Designing a minibinder against a cytochrome P460 domain-containing protein

This site posed a problem of mixed chemistry. Nonpolar side chains, which favor burial, lay among charged groups, which are costly to remove from water without a partner. The target was a cytochrome P460 domain-containing protein from Polyangia, possibly a single domain of it, and the binder was a 67-residue minibinder. All structures and effects on binding described here were computed, and none was tested by experiment.

Target sequence: MQTRLERLLWIAAMALFAAAAPGCRQDDDPAGADELWTRIQDAKYRAWERAPGYESRKASSAPHGDQVEIFVNDVVAGALDGPAITAWPEGSIVVKDGFDDDGSPHIVAAMEKRGGAWFYAEWDPDGESLYSGAPSICTDCHAAGADMIRAFGFPK

Starting binder sequence: GFFDRYGKDPRYRDLYDLFVRELRRHPGDYPRVEEFLERLFARFDKNDPIPRRFLHDAMLYPRRQMR

Here is the predicted structure of the unmutated complex.
């Protein structure tokens, strides 16, 4: 009798863990996006180096805007000047300004390498968070990139 | 906005009609609309610029409503 009850209690605990497991839900971290927004604004990211191939505003088929400007922080810029890599270094930040066809701002998007994984964020142009964390809408598209970066490749 | 931009463009007509239909079927139920759009996005080729652009922007709509 006691062994059956103990097995039922363990089965119920396993079922509770399984029932609590997330499905295909987005991961959101708006506080993490607010923190990143503050850091890139304080760093004046629009004065950072431009990504390779994005030396000026450029037409884009990416979902972030009809036209884009792409900026990279010192970590990425340093890696681009360095030897061949297969992963972007910790602390890499890429920021994309998206624009509509008429040149008006659409959204701001960013990626940051944190603890060996990418944190993604999208904001309205005034900094109100739209996406944050590792949502599948970001990771599914970015999976085709060079360690998730689609706009440019690794240094050769 | 969104409805003016995408409601007039024949490239997006089928997707736009699906989205508007979902909005009408579940008025004010933005979490359900977001779930619908996520499922629809998962089924499209991520290299196809038409659903990629539309669904990305459509997903912003319920998120803005829920803030």
């Amino acid at each position: 009798m006691q062994t059956r009850l103990e097995r039922l209690l363990w089965i119920a605990a396993m079922a509770l863990f399984a029932a609590a497991a997330p499905g295909c839900r987005q991961d959101d971290d708006p506080a993490g996006a607010d923190e990143l927004w503050t850091r890139i604004q304080d760093a004046k990211y629009r004065a950072w180096e431009r990504a390779p191939g994005y030396e000026s505003r450029k037409a884009s088929s990416a979902p972030h805007g009809d036209q884009v400007e792409i900026f990279v922080n010192d970590v990425v810029a340093g890696a681009l000047d360095g030897p061949a890599i297969t992963a972007w270094p910790e602390g890499s930040i890429v920021v994309k300004d998206g624009f509509d066809d008429d040149g008006s701002p659409h959204i701001v998007a960013a990626m940051e390498k944190r603890g060996g994984a990418w944190f993604y964020a999208e904001w309205d142009p005034d900094g109100e968070s739209l996406y944050s964390g590792a949502p599948s809408i970001c990771t599914d598209c970015h999976a085709a990139g060079a360690d998730m970066i689609r706009a440019f490749g690794f240094p050769k | 906005g969104f409805f003016d931009r995408y409601g007039k463009d024949p490239r997006y007509r089928d997707l736009y009609d699906l989205f508007v239909r979902e909005l009408r079927r579940h008025p004010g139920d933005y979490p359900r609309v977001e779930e619908f759009l996520e499922r629809l996005f998962a089924r499209f080729d991520k290299n196809d610029p038409i659903p990629r652009r539309f669904l990305h922007d459509a997903m912003l709509y319920p998120r803005r409503q829920m803030r």

The starting model placed the binder's fourth helix against several target loops, with its third helix and the connecting loop alongside. Each round made one or more swaps in the best binder so far, called the reference.

Round 1. L60E replaced a leucine in the binder's fourth helix that rested against target Leu130 and Tyr131. Computed binding went down sharply, and the starting design remained the reference. The variant could not be placed reliably on the target. A carboxylate would probably have lost its surrounding water against this nonpolar patch and gained little in return.

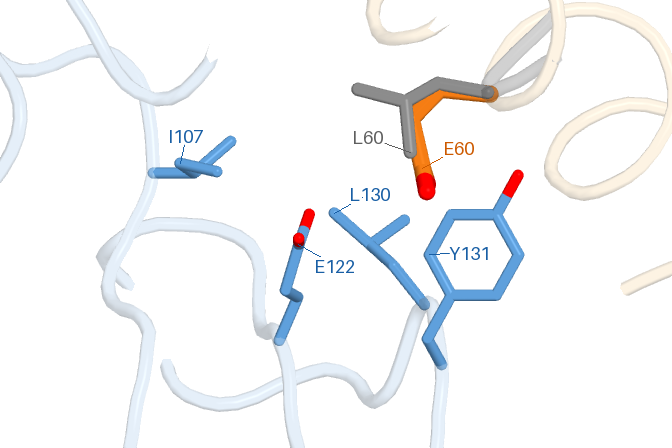
L60E beside target Ile107, Glu122, Leu130 and Tyr131, with the old side chain gray, the new one orange and target residues blue. Here and below, any dashes link polar atoms that lie close in one sampled model; a bond that most other predictions lack is treated as absent in the text.

Round 2. R53A/R63L removed two arginines from the same helix. Binder Arg53 had touched target Pro63 and Gly65 and formed a salt bridge with Asp66. Binder Arg63 had paired with target Asp28, hydrogen-bonded to the Leu130 backbone and leaned on Tyr131. The pair was predicted to be highly damaging and was dropped. No dependable pose emerged. Lost charge pairing was a likely cause, though neither swap could be blamed individually.

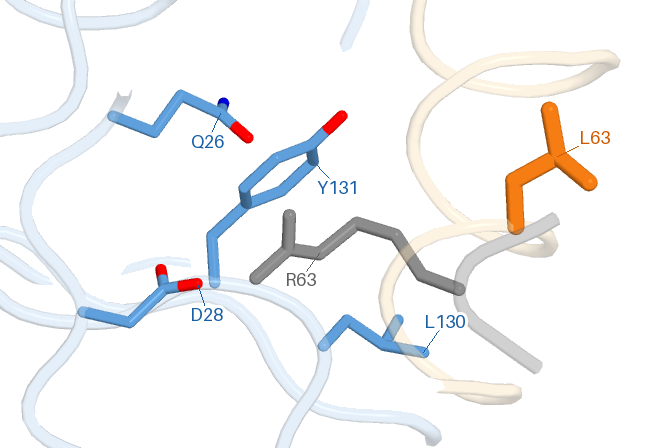
The R63L swap near target Gln26, Asp28, Leu130 and Tyr131.

Round 3. P49F changed a proline early in the binder's fourth helix that only grazed target Ser61. The modelled interaction got stronger, and this variant became the reference. The new ring lay against target Ser61, Ala62, Pro63 and Arg150. The pose shifted, so that binder Lys46 reached target Ala144 and Arg150, while binder Arg52 left Ser61 and Pro63 for a salt bridge with target Asp140. The added contact surface and the repositioning may both have helped.

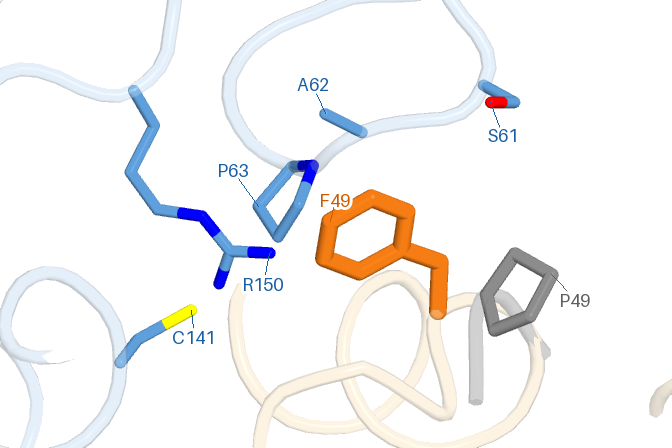
P49F with target Ser61, Ala62, Pro63, Cys141 and Arg150.

Round 4. R53T/R63E exchanged the arginines that paired with target Asp66 and Asp28. Binder Arg53 had also been hydrogen-bonding to the backbone of target Ser60, Ala62 and Gly65. The variant was expected to be a much weaker binder and was discarded. Its placement was uncertain. Threonine was probably too short to replace those bonds, and glutamate may have repelled target Asp28, but the two effects were not separated.

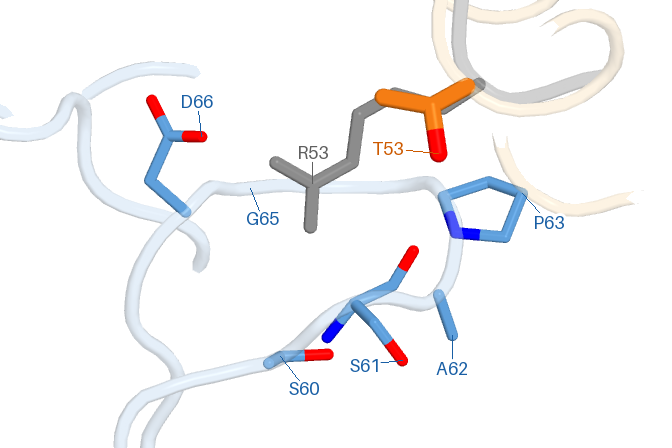
The R53T swap beside the target stretch from Ser60 to Asp66.

Round 5. F49L put leucine in place of the binder ring lying on target Ser61, Ala62, Pro63 and Arg150. This was predicted to diminish binding greatly, so Phe49 stayed. Modelling gave no trustworthy arrangement to inspect, and the cause remained unclear. Nonpolar character alone was evidently not enough here.

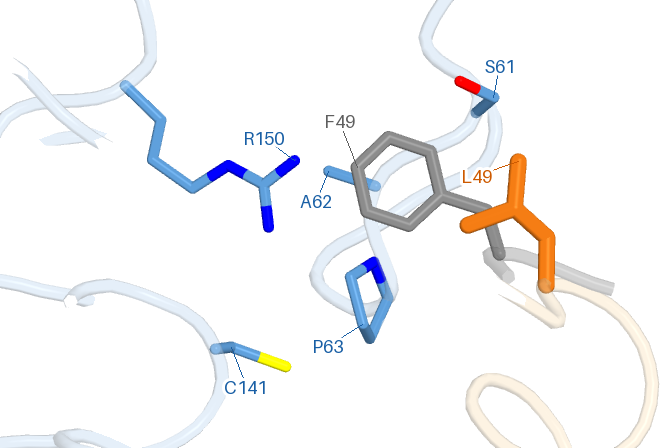
F49L among target Ser61, Ala62, Pro63 and Arg150.

Round 6. F41V/N47H altered a phenylalanine in the binder's third helix that touched target Ile137, and a loop asparagine that hydrogen-bonded to target Arg150. Computed binding went down steeply, and neither swap was kept. The complex was poorly defined. Valine may have fallen short of the isoleucine, or histidine may have suited the arginine less well.

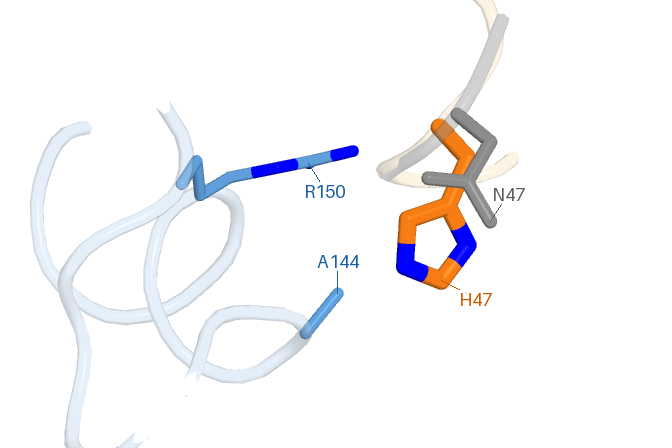
The N47H swap near target Ala144 and Arg150.

Round 7. L60F placed an aromatic ring where the binder's leucine met target Leu130 and Tyr131. The modelled interaction got far weaker, and Leu60 was retained. No reliable pose was found. Since both a charged and a larger nonpolar replacement had fared badly, the position seemed to select for shape as well as greasiness.

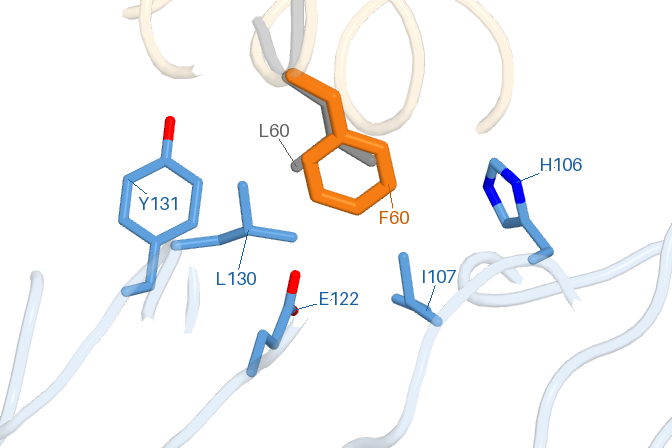
L60F with target His106, Ile107, Glu122, Leu130 and Tyr131.

Round 8. E34Y replaced a glutamate in the binder's third helix that hydrogen-bonded to target Tyr131. The swap was predicted to be tolerated, with no clear gain, and the reference stood. The tyrosine kept a hydrogen bond and added packing against Tyr131, but binder Leu60 lost its contact with that same target ring. One contact may simply have offset the other.

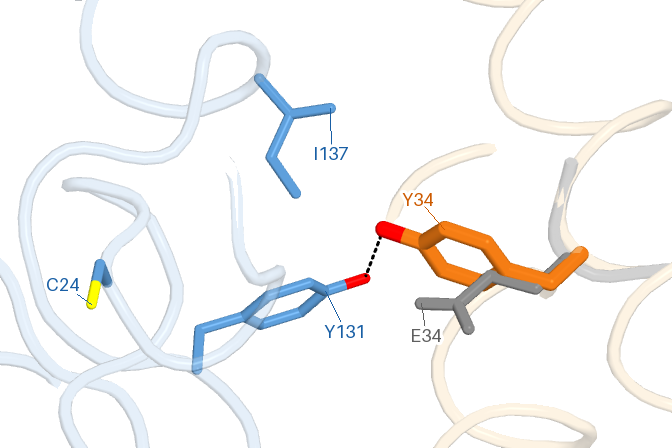
E34Y near target Cys24, Tyr131 and Ile137.

Round 9. P31V/R67K changed binder Pro31, which had no lasting target contact, and binder Arg67, which paired with target Asp124 and lay against Glu128. Computed binding went down, and the pair was set aside. Val31 also stayed clear of the target, while Lys67 formed its salt bridge with target Glu128 instead. Binder Arg53 lost hydrogen bonds to the backbone of target Ala62 and Gly65. That may have mattered, but it could not be traced to either swap.

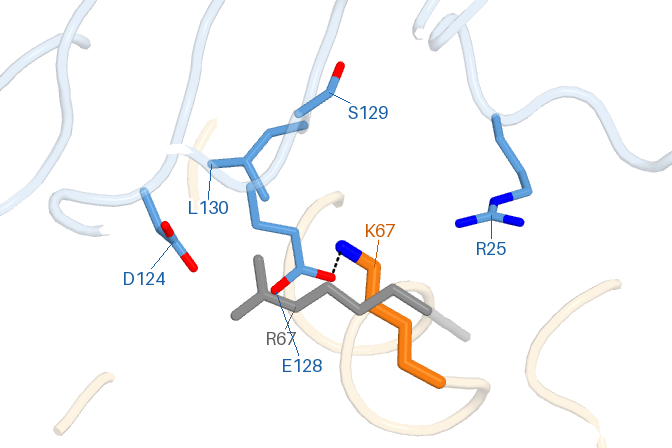
The R67K swap beside target Asp124, Glu128, Ser129 and Leu130.

Round 10. K46D reversed the charge of a binder loop residue that touched target Ala144 and hydrogen-bonded through its own backbone to target Arg150. The swap was predicted to be severely damaging and was not adopted. The binder found no convincing position. A short acidic side chain probably gave up the lysine's packing and brought like charge near target Asp140.

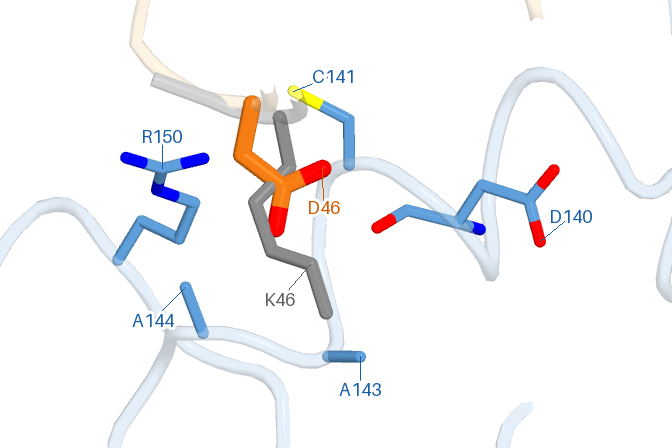
K46D with target Asp140, Cys141, Ala144 and Arg150.

Round 11. K46P/F49Y changed that lysine along with the binder ring on target Ser61, Ala62, Pro63 and Arg150. The result was expected to be a weaker binder, so the reference held. Binder Tyr49 gained a hydrogen bond to target Arg150 but no longer touched Pro63. Binder Pro46 met target Asp140 without the lysine's former contacts, and binder Arg52 lost its salt bridge to Asp140. Together the losses apparently outweighed the new bond.

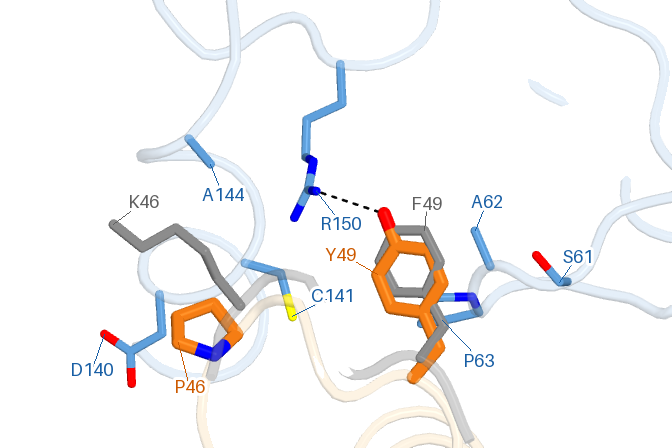
K46P/F49Y among target Ser61, Ala62, Pro63, Asp140, Ala144 and Arg150.

Round 12. L60Q/R64K replaced the binder leucine on target Leu130 and Tyr131 and the arginine paired with target Asp124. Computed binding went down by a wide margin, and both swaps were left behind. The model settled on no credible pose. Given the earlier single swaps at binder position 60, the polar glutamine was the likelier culprit, although the lysine could have contributed.

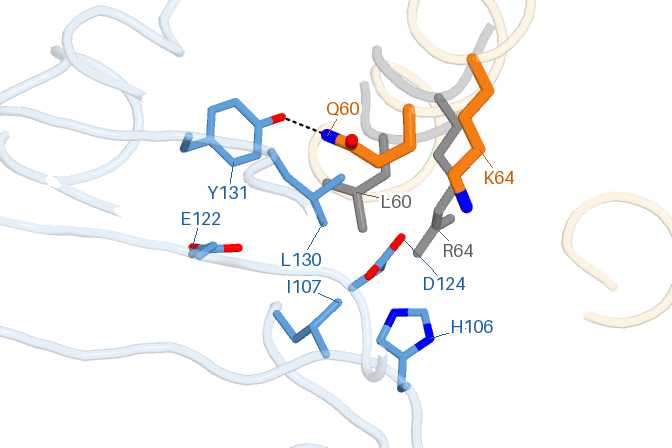
L60Q/R64K near target Ile107, Asp124, Leu130 and Tyr131.

Round 13. P31A/E38F changed two residues in the binder's third helix. Pro31 had no persistent target contact, and Glu38 only brushed target Cys24, Tyr131 and Ile137. The pair was predicted to boost binding greatly and became the reference. Ala31 remained away from the target, whereas Phe38 settled against target Ser136, Ile137 and Asp140. The pose shifted, bringing binder Asp14 and Leu18 onto Leu8 and Ala15 in the target's N-terminal helix. Replacing an acid with a broad nonpolar face plausibly helped, but alanine may also have steadied the binder helix, so the credit belonged to the pair.

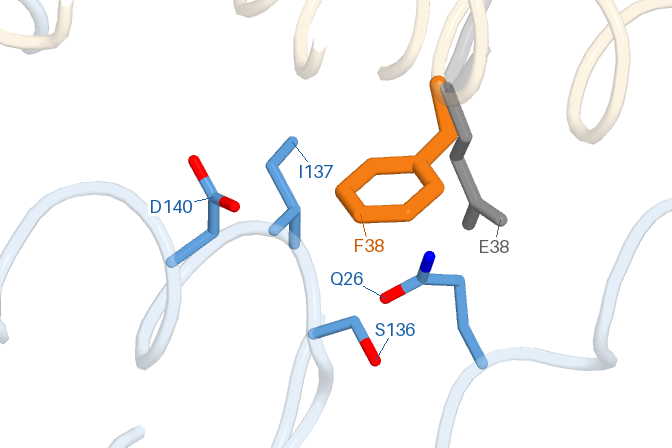
The E38F swap with target Gln26, Ser136, Ile137 and Asp140.

Round 14. F41H substituted histidine for the binder phenylalanine touching target Ile137. The modelled interaction got much weaker, and Phe41 stayed. Histidine still reached Ile137, but binder Phe38 lost contact with target Ser136 and binder Phe44 with target Trp10. A polar ring was probably a poorer partner for isoleucine, though the contacts did not fully explain so large a drop.

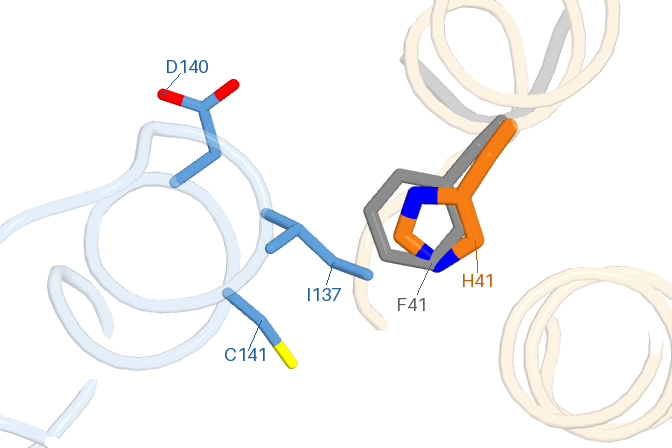
F41H beside target Ile137, Asp140 and Cys141.

Round 15. F49E/M59L replaced the binder ring on target Ser61, Ala62, Pro63 and Arg150, and a methionine that touched target Gln26, Tyr131 and Ile137. Computed binding was essentially unchanged, and the reference was kept. Glu49 touched only target Ser61. Leu59 lost target Gln26 but preserved the other packing and a backbone hydrogen bond to Tyr131. New contacts, including binder Arg52 bonding to the target Ser61 backbone, may have compensated. In this setting, a ring at binder position 49 appeared dispensable.

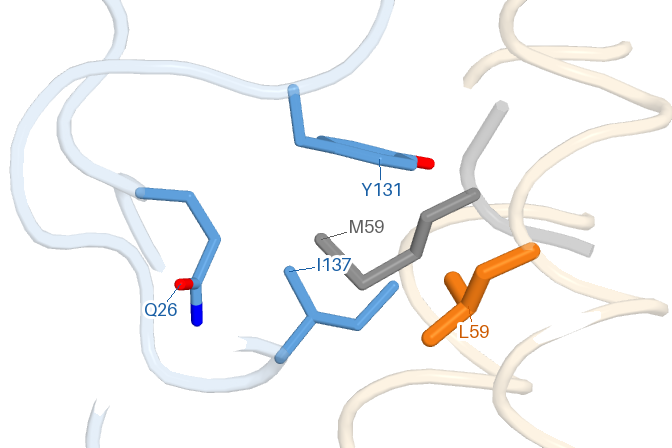
The M59L swap with target Gln26, Tyr131 and Ile137.

Round 16. R39E reversed the charge of a third-helix arginine that lay along target Ala18 and Ala21 and hydrogen-bonded to the Pro22 backbone. It was predicted to diminish binding and was not carried forward. The glutamate scarcely reached target Ala18, and binder Leu18, Glu35 and Phe36 lost nearby contacts too. Arginine's length and its ability to donate hydrogen bonds probably suited this uncharged stretch.

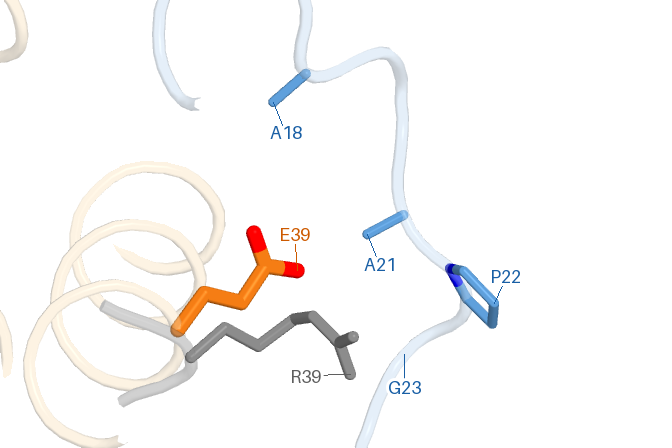
R39E near target Ala18, Ala21, Pro22 and Gly23.

Round 17. F38V shrank the binder side chain resting on target Ser136, Ile137 and Asp140. Computed binding went down, leaving Phe38 in place. Valine touched target Gln26 and Ile137 but missed Ser136 and Asp140, and binder Leu60 lost contact with target Ile107. This single swap suggested that the ring's breadth mattered in its own right.

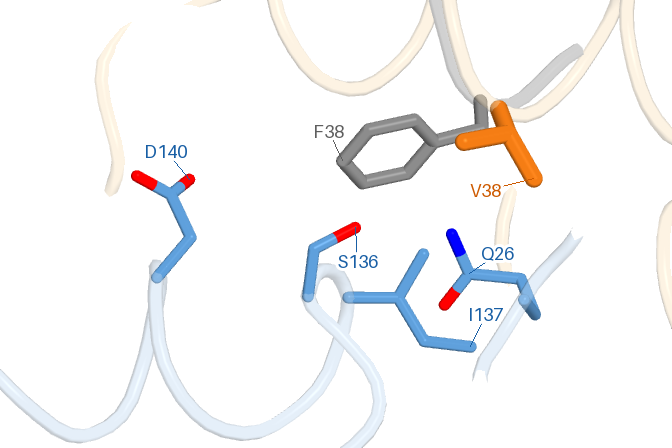
F38V among target Gln26, Ser136, Ile137 and Asp140.

Round 18. R39E/F41H combined swaps at the binder arginine on target Ala18, Ala21 and Pro22 and the phenylalanine on target Ile137. The variant was expected to be a weaker binder and was rejected. Glu39 only skimmed target Met14, His41 kept Ile137, and binder Lys46 and Arg52 lost their salt bridges to target Asp140. The predicted loss was milder than with F41H alone, for no reason evident in the contacts.

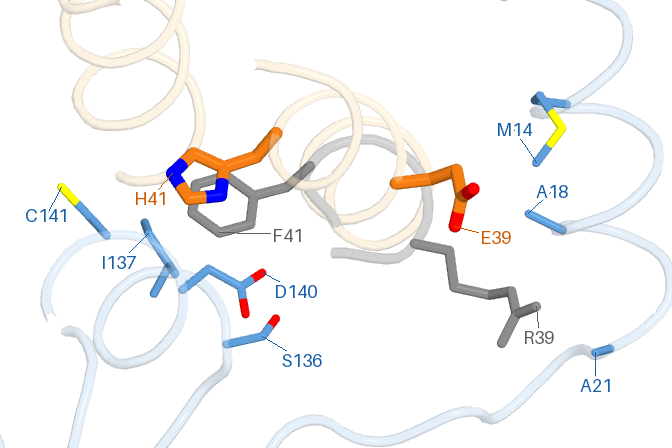
R39E/F41H with target Met14, Ala18, Ala21, Ile137 and Asp140.

Round 19. F44N replaced a binder loop phenylalanine that lay against target Trp10. The modelled interaction got weaker, and the reference was unchanged. Asparagine made only glancing contact with target Met14, and binder Lys46 lost its bonds to target Asp140. Binder Phe49 picked up the Trp10 contact, but this apparently did not make up for the missing ring.

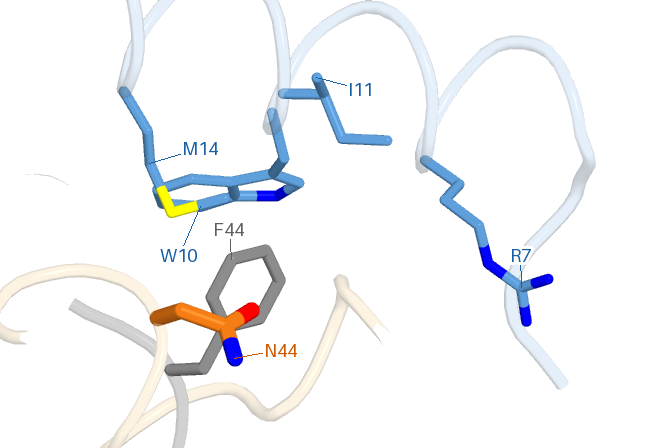
F44N near target Arg7, Trp10, Ile11 and Met14.

The best design overall came from round 13 and carried P31A/E38F/P49F. It was expected to be a much stronger binder than the starting design, and its interface was modelled with confidence.

Final binder sequence: GFFDRYGKDPRYRDLYDLFVRELRRHPGDYARVEEFLFRLFARFDKNDFIPRRFLHDAMLYPRRQMR

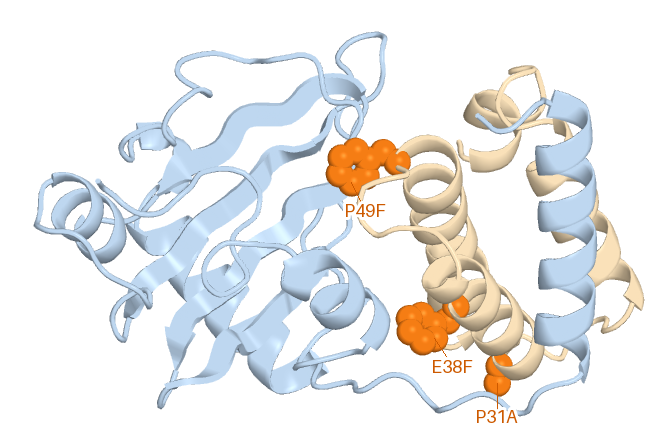
The whole final complex, with the target pale blue, the binder pale orange and the side chains that differ from the start as orange spheres.

Against this target, the predictions favored well-fitted nonpolar contacts bordered by long basic side chains. Binder position 60 called for leucine against target Ile107, Leu130 and Tyr131. Phenylalanine was favored at binder positions 38 and 41, around target Ile137, and at 44, against target Trp10. It also helped at position 49, although glutamate was tolerated there alongside M59L. Position 34 accepted glutamate or tyrosine.

Around these contacts, the models favored binder Lys46 near target Asp140 and binder Arg39 along target Ala18 to Pro22. They also supported keeping binder Arg53, Arg63, Arg64 and Arg67 opposite target Asp66, Asp28, Asp124 and Glu128, though those arginines were changed only in combinations. The predictions argued against acids at binder positions 39, 46 and 60, a bulky ring at 60, leucine at 49, a small side chain at 38, and polar replacements for the rings at 41 and 44.